The target is the transcriptional regulator MraZ from Actinomycetota.

Target sequence: MFLGTFEHSLDEKGRLILPSAFREQFRAGAFLTESLDGCLSLMTESIFKEQVAEKQQLARAGRIARNQLRAFAAGSTRVTPDKQGRIPVSLDQRDFAGISKACVINGAITHLEVWSHDRWAELGGEGREALIAGDDTDIHLRLLLGQENQT

Starting minibinder: SEGARQAAIEALKAILKYYLKKYLQLARIEHRGEEPDPEEYPFNLKEYVGIIEALVNAISALRQ

Structure prediction before any mutation:
């Protein structure tokens, strides 16, 4: 379970330090992927395998083009945090997400999101207010309870 | 009764909000590389997640 919103910056080598709250969950490795939302997603191996299987099924059913599956695979990198908890973010991934330096790392329950600071601010009042106020309780409370309303 | 069930849900939501806030505060303290006050944060991050998961599950069960 991934919760919390954190500001951070890429270092000069294009590495992003993960919040200490999440480092143990990715210690054995992770997958950094391009999201249709315009951010990056950081997934455990098990969640990444589920995403691949789902996209393979959608492609077989004709619900997405096979080029979309290839683009997802090509835009994904396997990363392992170093001793300091840093992961590399490729130049292509930075270009995709509009990340030059300033990032927002957001816990999206099942995975992490990595946003450019500017794109995160554009998502609306709650994203901007969480950064300004330093209080993301209501955002995560709605994520936790909102998933219950989809039965 | 429906009223008792709804009152229990609202109580659990208030408790969930409390522990969620404690977790988020602790996570930010550790992100800054600071040492948390053990009297204010008696659980580690993993333990807080376990409490939060249990509360979410309890609320979900009451809503079925």
């Amino acid at each position: 379970m991934f919760l919390g919103t954190f500001e951070h910056s890429l270092d000069e080598k294009g590495r992003l330090i993960l919040p200490s709250a999440f480092r143990e969950q990715f210690r054995a490795g992770a997958f950094l992927t391009e999201s249709l939302d315009g951010c990056l997603s950081l997934m455990t191996e098990s969640i990444f395998k589920e995403q691949v299987a789902e996209k393979q099924q959608l492609a077989r059913a004709g619900r997405i083009a096979r080029n979309q599956l290839r683009a997802f695979a090509a835009g994904s990198t396997r990363v392992t945090p170093d001793k300091q908890g840093r992961i590399p973010v490729s130049l292509d991934q930075r270009d995709f997400a509009g990340i030059s330096k300033a990032c927002v790392i957001n816990g999206a329950i099942t995975h992490l999101e990595v946003w450019s600071h500017d794109r995160w601010a554009e998502l609306g009042g709650e994203g901007r207010e969480a950064l300004i106020a330093g209080d993301d309780t209501d955002i995560h409370l709605r994520l936790l309870l909102g998933q219950e309303n989809q039965t | 009764s429906e009223g008792a069930r709804q009152a229990a849900i609202e109580a659990l939501k208030a408790i969930l909000k409390y522990y969620l806030k404690k977790y988020l505060q602790l996570a930010r303290i550790e992100h800054r590389g600071e040492e948390p006050d053990p009297e204010e944060y008696p659980f580690n991050l993993k333990e807080y997640v376990g409490i939060i998961e249990a509360l979410v599950n309890a609320i979900s069960a009451l809503r079925q």

All structures here, and all verdicts on stronger, weaker or unchanged binding, were computed rather than measured.

## Mutant 1: H31D

H31D was predicted to bind far better than the starting design. In the binder's first helix, H31 had rested against target F6 and P19. Aspartate kept those contacts and added hydrogen bonds to target H8 and the backbone of S20, while its own backbone also bonded to S20. A compact hydrogen-bond acceptor probably suited this spot, where a target helix begins. H31D became the running best.

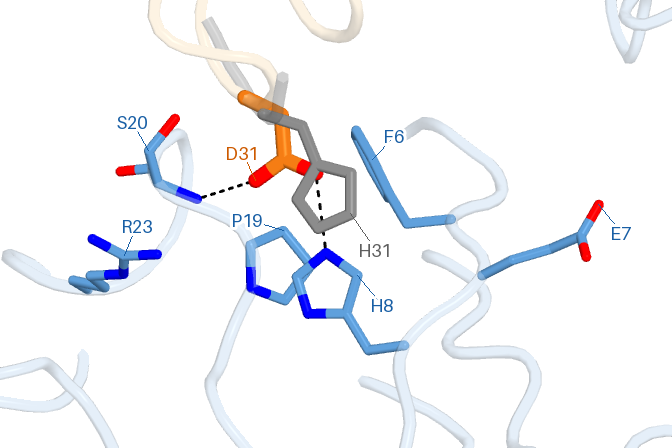
H31D near target F6, H8, P19 and S20, with the old side chain gray, the new one orange and target residues blue. Here and below, any dashes link polar atoms that lie close in one sampled model; the text follows the consensus of the predictions, so the two can differ.

## Mutant 2: K13E+L24N

K13E+L24N left computed binding about level and was not kept. In the first helix, E13 still touched target L145 but lacked lysine's salt bridge to E148. N24 traded leucine's contacts with target L3, D136, T137 and H140 for a hydrogen bond to the T5 backbone. Binder L20 now reached target L3, perhaps compensating.

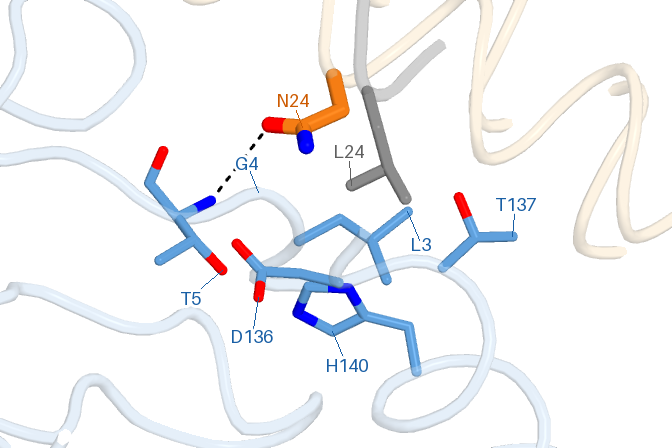
L24N with target L3, T5, D136, T137 and H140.

## Mutant 3: L16T+I52K

With L16T+I52K, the modelled interface deteriorated sharply, and the binder could not be placed reliably. Binder L16 had lain against target L141 and L145, and I52, in the second helix, against L3 and L144. A smaller polar group and a charge both seemed ill suited to these leucines, but their effects could not be separated.

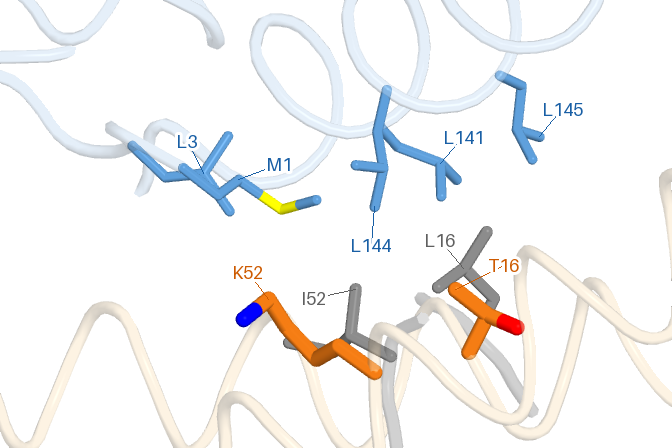
L16T+I52K among target L3, L141, L144 and L145.

## Mutant 4: L16W

L16W was predicted to be very harmful. Tryptophan touched target H140 and L141 instead of L141 and L145, and the binder shifted, pulling its K17 and L20 off L141. The large ring was probably too bulky for leucine's place against this target helix.

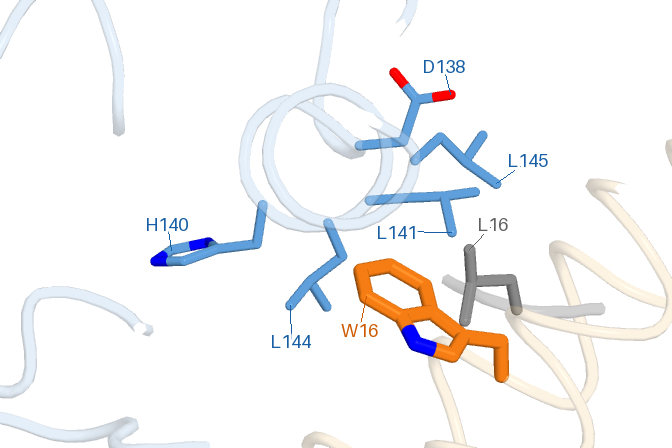
L16W beside target H140, L141 and L145.

## Mutant 5: D31Y+V56I

D31Y+V56I badly underperformed the running best in silico. Tyrosine spread over target F6, H8, I17, L18 and P19 and bonded to the I17 backbone, but gave up aspartate's hydrogen bonds to H8 and S20. In the second helix, I56 met target L144 as valine had, while binder I52 lost that contact.

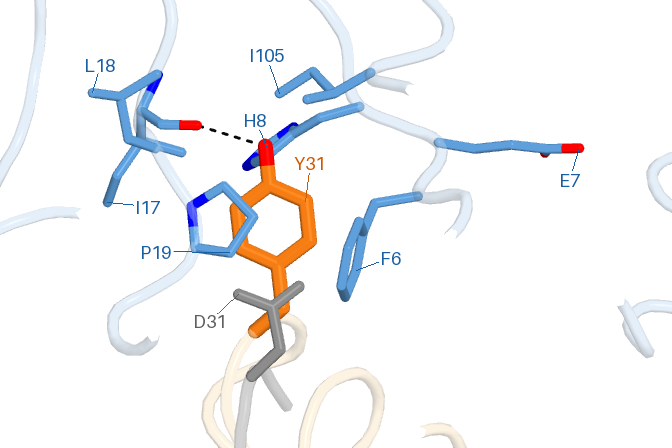
D31Y with target F6, H8, I17, L18 and P19.

## Mutant 6: D31Y

D31Y alone was predicted to bind worse. The ring again covered more of the target and bonded to its I17 backbone, apparently a poor exchange for the bonds to H8 and S20. The milder loss than in mutant 5 suggested that V56I had added a cost there.

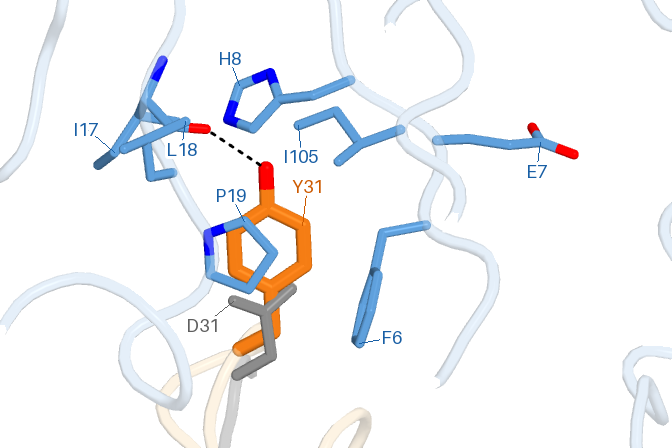
D31Y near target F6, H8, I17 and P19.

## Mutant 7: L24V

L24V was predicted to be harmless but no improvement, so leucine stayed. The shorter valine touched only target G4, leaving L3, D136, T137 and H140. As in mutant 2, binder L20 picked up target L3, which may explain why a smaller residue was tolerated.

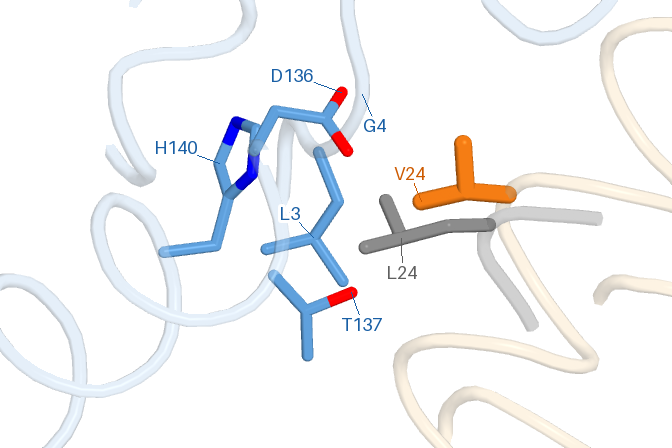
L24V with target L3, G4, D136, T137 and H140.

## Mutant 8: K21R

Computed binding held steady with K21R, which was not adopted. Lysine and arginine at this first-helix position both formed a salt bridge with target D135, so either positive side chain seemed adequate.

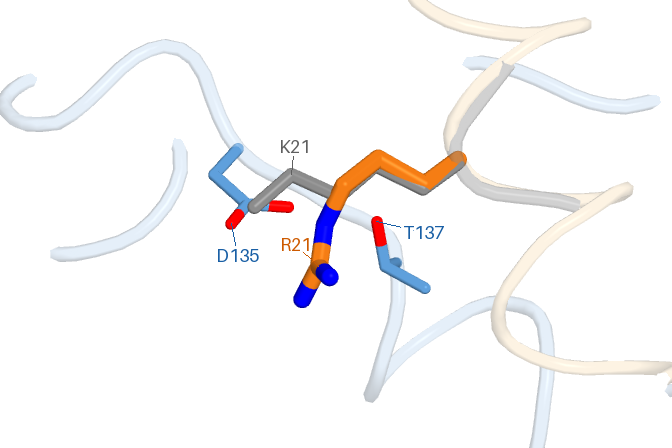
K21R beside target D135 and T137.

## Mutant 9: Y23D+V56A

Y23D+V56A lowered computed binding. In the first helix, aspartate only grazed target L3, which tyrosine had leaned against, and in the second, alanine fell short of target L144. Each substitution removed hydrophobic contact, so either could have been responsible.

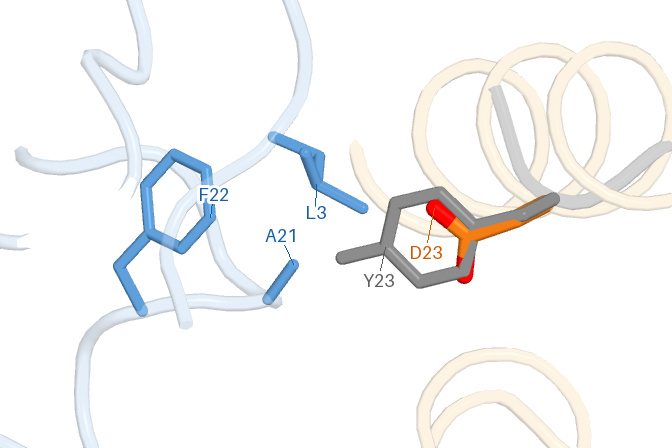
Y23D near target L3, A21 and F22.

## Mutant 10: D31L

D31L was predicted to bind far worse, and no trustworthy model of the complex emerged. Leucine is close to aspartate in shape, but its side chain cannot hydrogen-bond to target H8 or S20. Polar chemistry therefore seemed to matter more here than filling space.

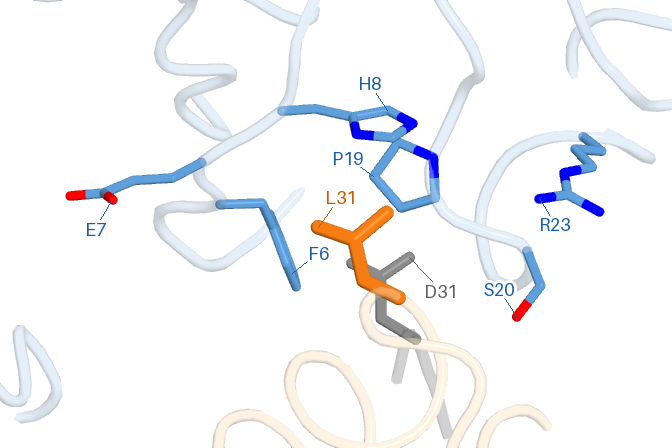
D31L with target F6, H8, P19 and S20.

## Mutant 11: Y23N+E30R

Y23N+E30R performed much like the running best in silico and was set aside. Asparagine largely gave up tyrosine's contact with target L3. Further along the first helix, E30 had only brushed target S20, whereas R30 bonded to it through its own backbone. Either the tyrosine mattered little or the new bond offset its loss.

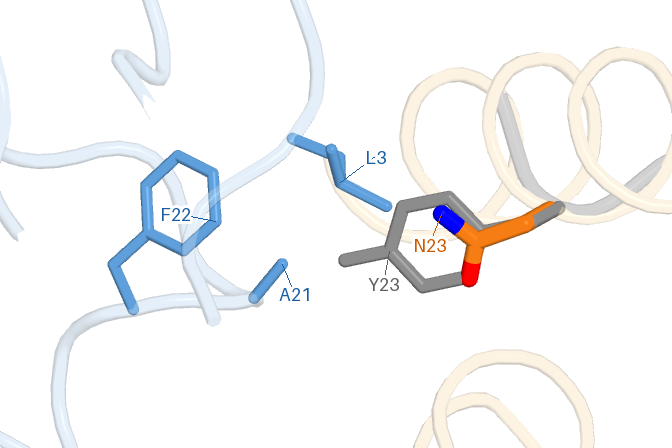
Y23N beside target L3, A21 and F22.

## Mutant 12: Q64L

Q64L made no real difference to the modelled interface and was dropped. Neither glutamine nor leucine at the binder's C-terminus made lasting contact with the target, so the added hydrophobicity presumably went unused.

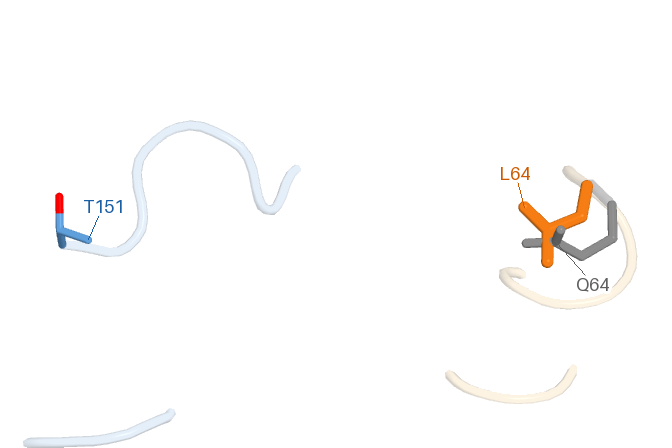
Q64L with target T151.

## Mutant 13: L24Y+I52M

Computed binding fell steeply with L24Y+I52M, leaving the binder's placement uncertain. Tyrosine may have overcrowded leucine's space between target L3, D136, T137 and H140, where smaller residues had been tolerated. Alternatively, flexible methionine may have fitted target L3 and L144 less well than isoleucine.

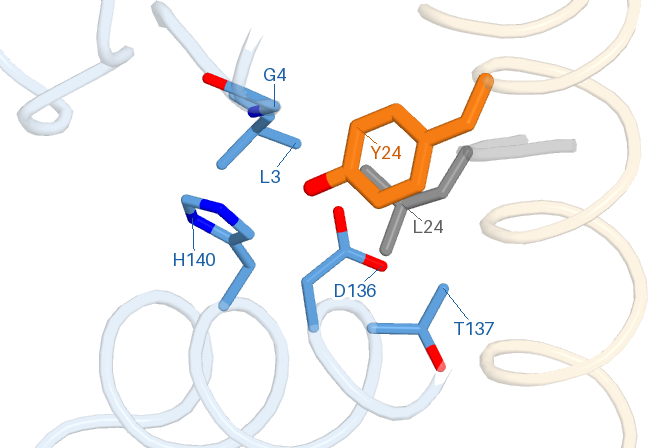
L24Y among target L3, D136, T137 and H140.

## Mutant 14: D31H+R63Y

D31H+R63Y was predicted to be severely harmful and gave no dependable bound structure. Restoring histidine undid the gain of mutant 1, presumably by forfeiting the bonds to target H8 and S20. Tyrosine, at the end of the second helix, could not replace arginine's salt bridge to target E148, though its share of the loss was unknown.

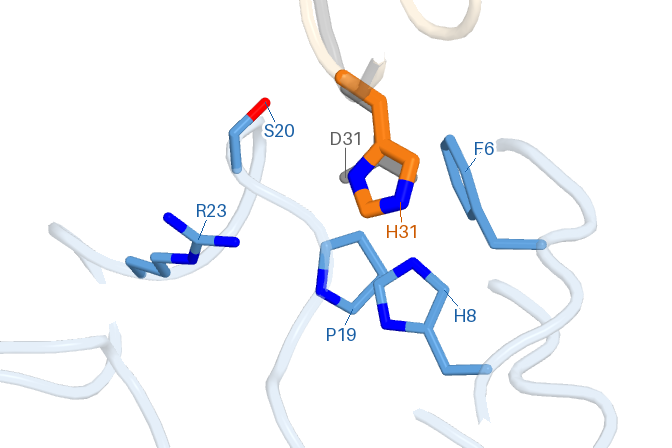
D31H, laid onto the earlier design's pose, with target F6, H8, P19 and S20.

## Mutant 15: K17R+Y23G

K17R+Y23G was predicted to bind about as well as the running best and was not retained. In the first helix, R17 preserved lysine's salt bridge to target D138 and contact with T137, but left L141. G23 lost target L3 altogether. Tyrosine thus looked dispensable, pointing to V56A or the new charge of D23 as the trouble in mutant 9.

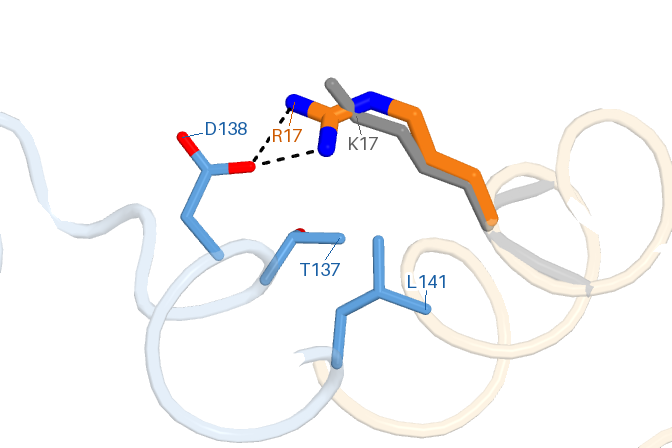
K17R with target T137, D138 and L141.

## Mutant 16: R28K+V49L

R28K+V49L outperformed the running best in silico by a wide margin and replaced it. In the first helix, K28 kept arginine's contact with target F6 and salt bridge to D136, but lost its hydrogen bonds to the T5 and G134 backbones. In the second, V49 had rested on target M1, whereas leucine only skimmed M1 and L3. These contacts did not explain the gain, and neither substitution could be credited alone.

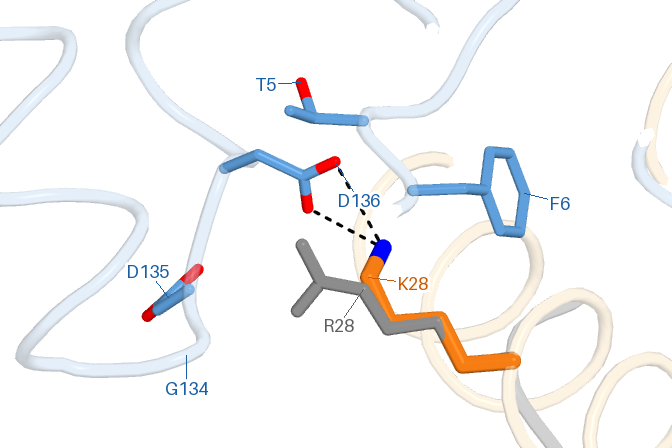
R28K with target T5, F6, G134 and D136.

## Mutant 17: G3E

G3E was predicted to be neutral and was not carried forward. Near the start of the first helix, neither glycine nor glutamate engaged the target. Binder L49 settled against target M1 in this model, without evident benefit.

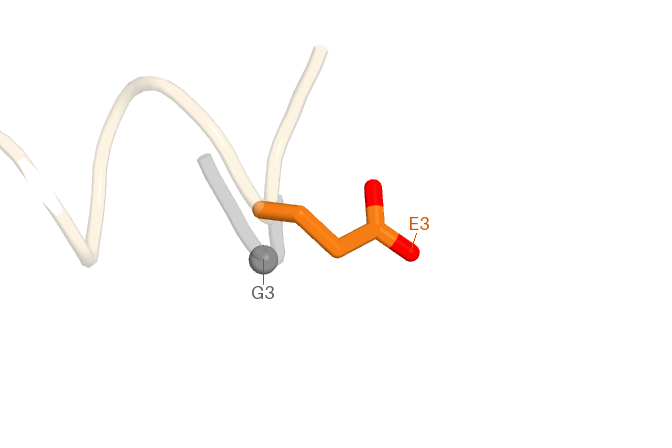
G3E, with no target residue close enough to be drawn.

## The overall best design

Mutant 16, carrying R28K+H31D+V49L, was the overall best. It was predicted to bind far better than the starting design, with a confidently modelled interface.

Final sequence: SEGARQAAIEALKAILKYYLKKYLQLAKIEDRGEEPDPEEYPFNLKEYLGIIEALVNAISALRQ

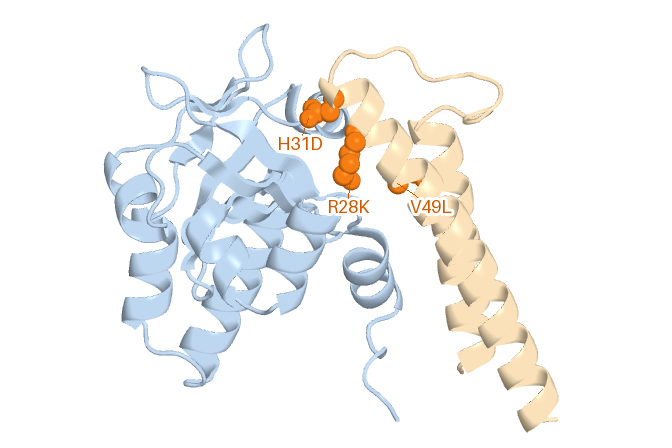
The final complex, with the target pale blue, the binder pale orange and side chains that differ from the start as orange spheres.

## What the predictions favored

The clearest preference was for aspartate at binder position 31, hydrogen-bonded to target H8 and S20 beside F6 and P19. Histidine, tyrosine and leucine all did worse in silico.

Medium-sized aliphatic side chains formed the modelled hydrophobic interface: binder L16, L20, I52, V56 and I59 covered target L3, L141, L144 and L145. Tryptophan at 16 was disfavored, as was every mutant altering 52 or 56, although those always carried a second substitution. L20 and I59 were never varied.

Positive side chains at binder positions 17, 21 and 28 paired with target D138, D135 and D136. Arginine could stand in at 17 and 21, while the predictions favored K28 together with L49. Binder positions 3, 23 and 64 appeared permissive, and 24 accepted smaller residues. Overall, the predictions favored keeping D31 and these salt bridges, and avoiding extra bulk or charge against the target's leucines.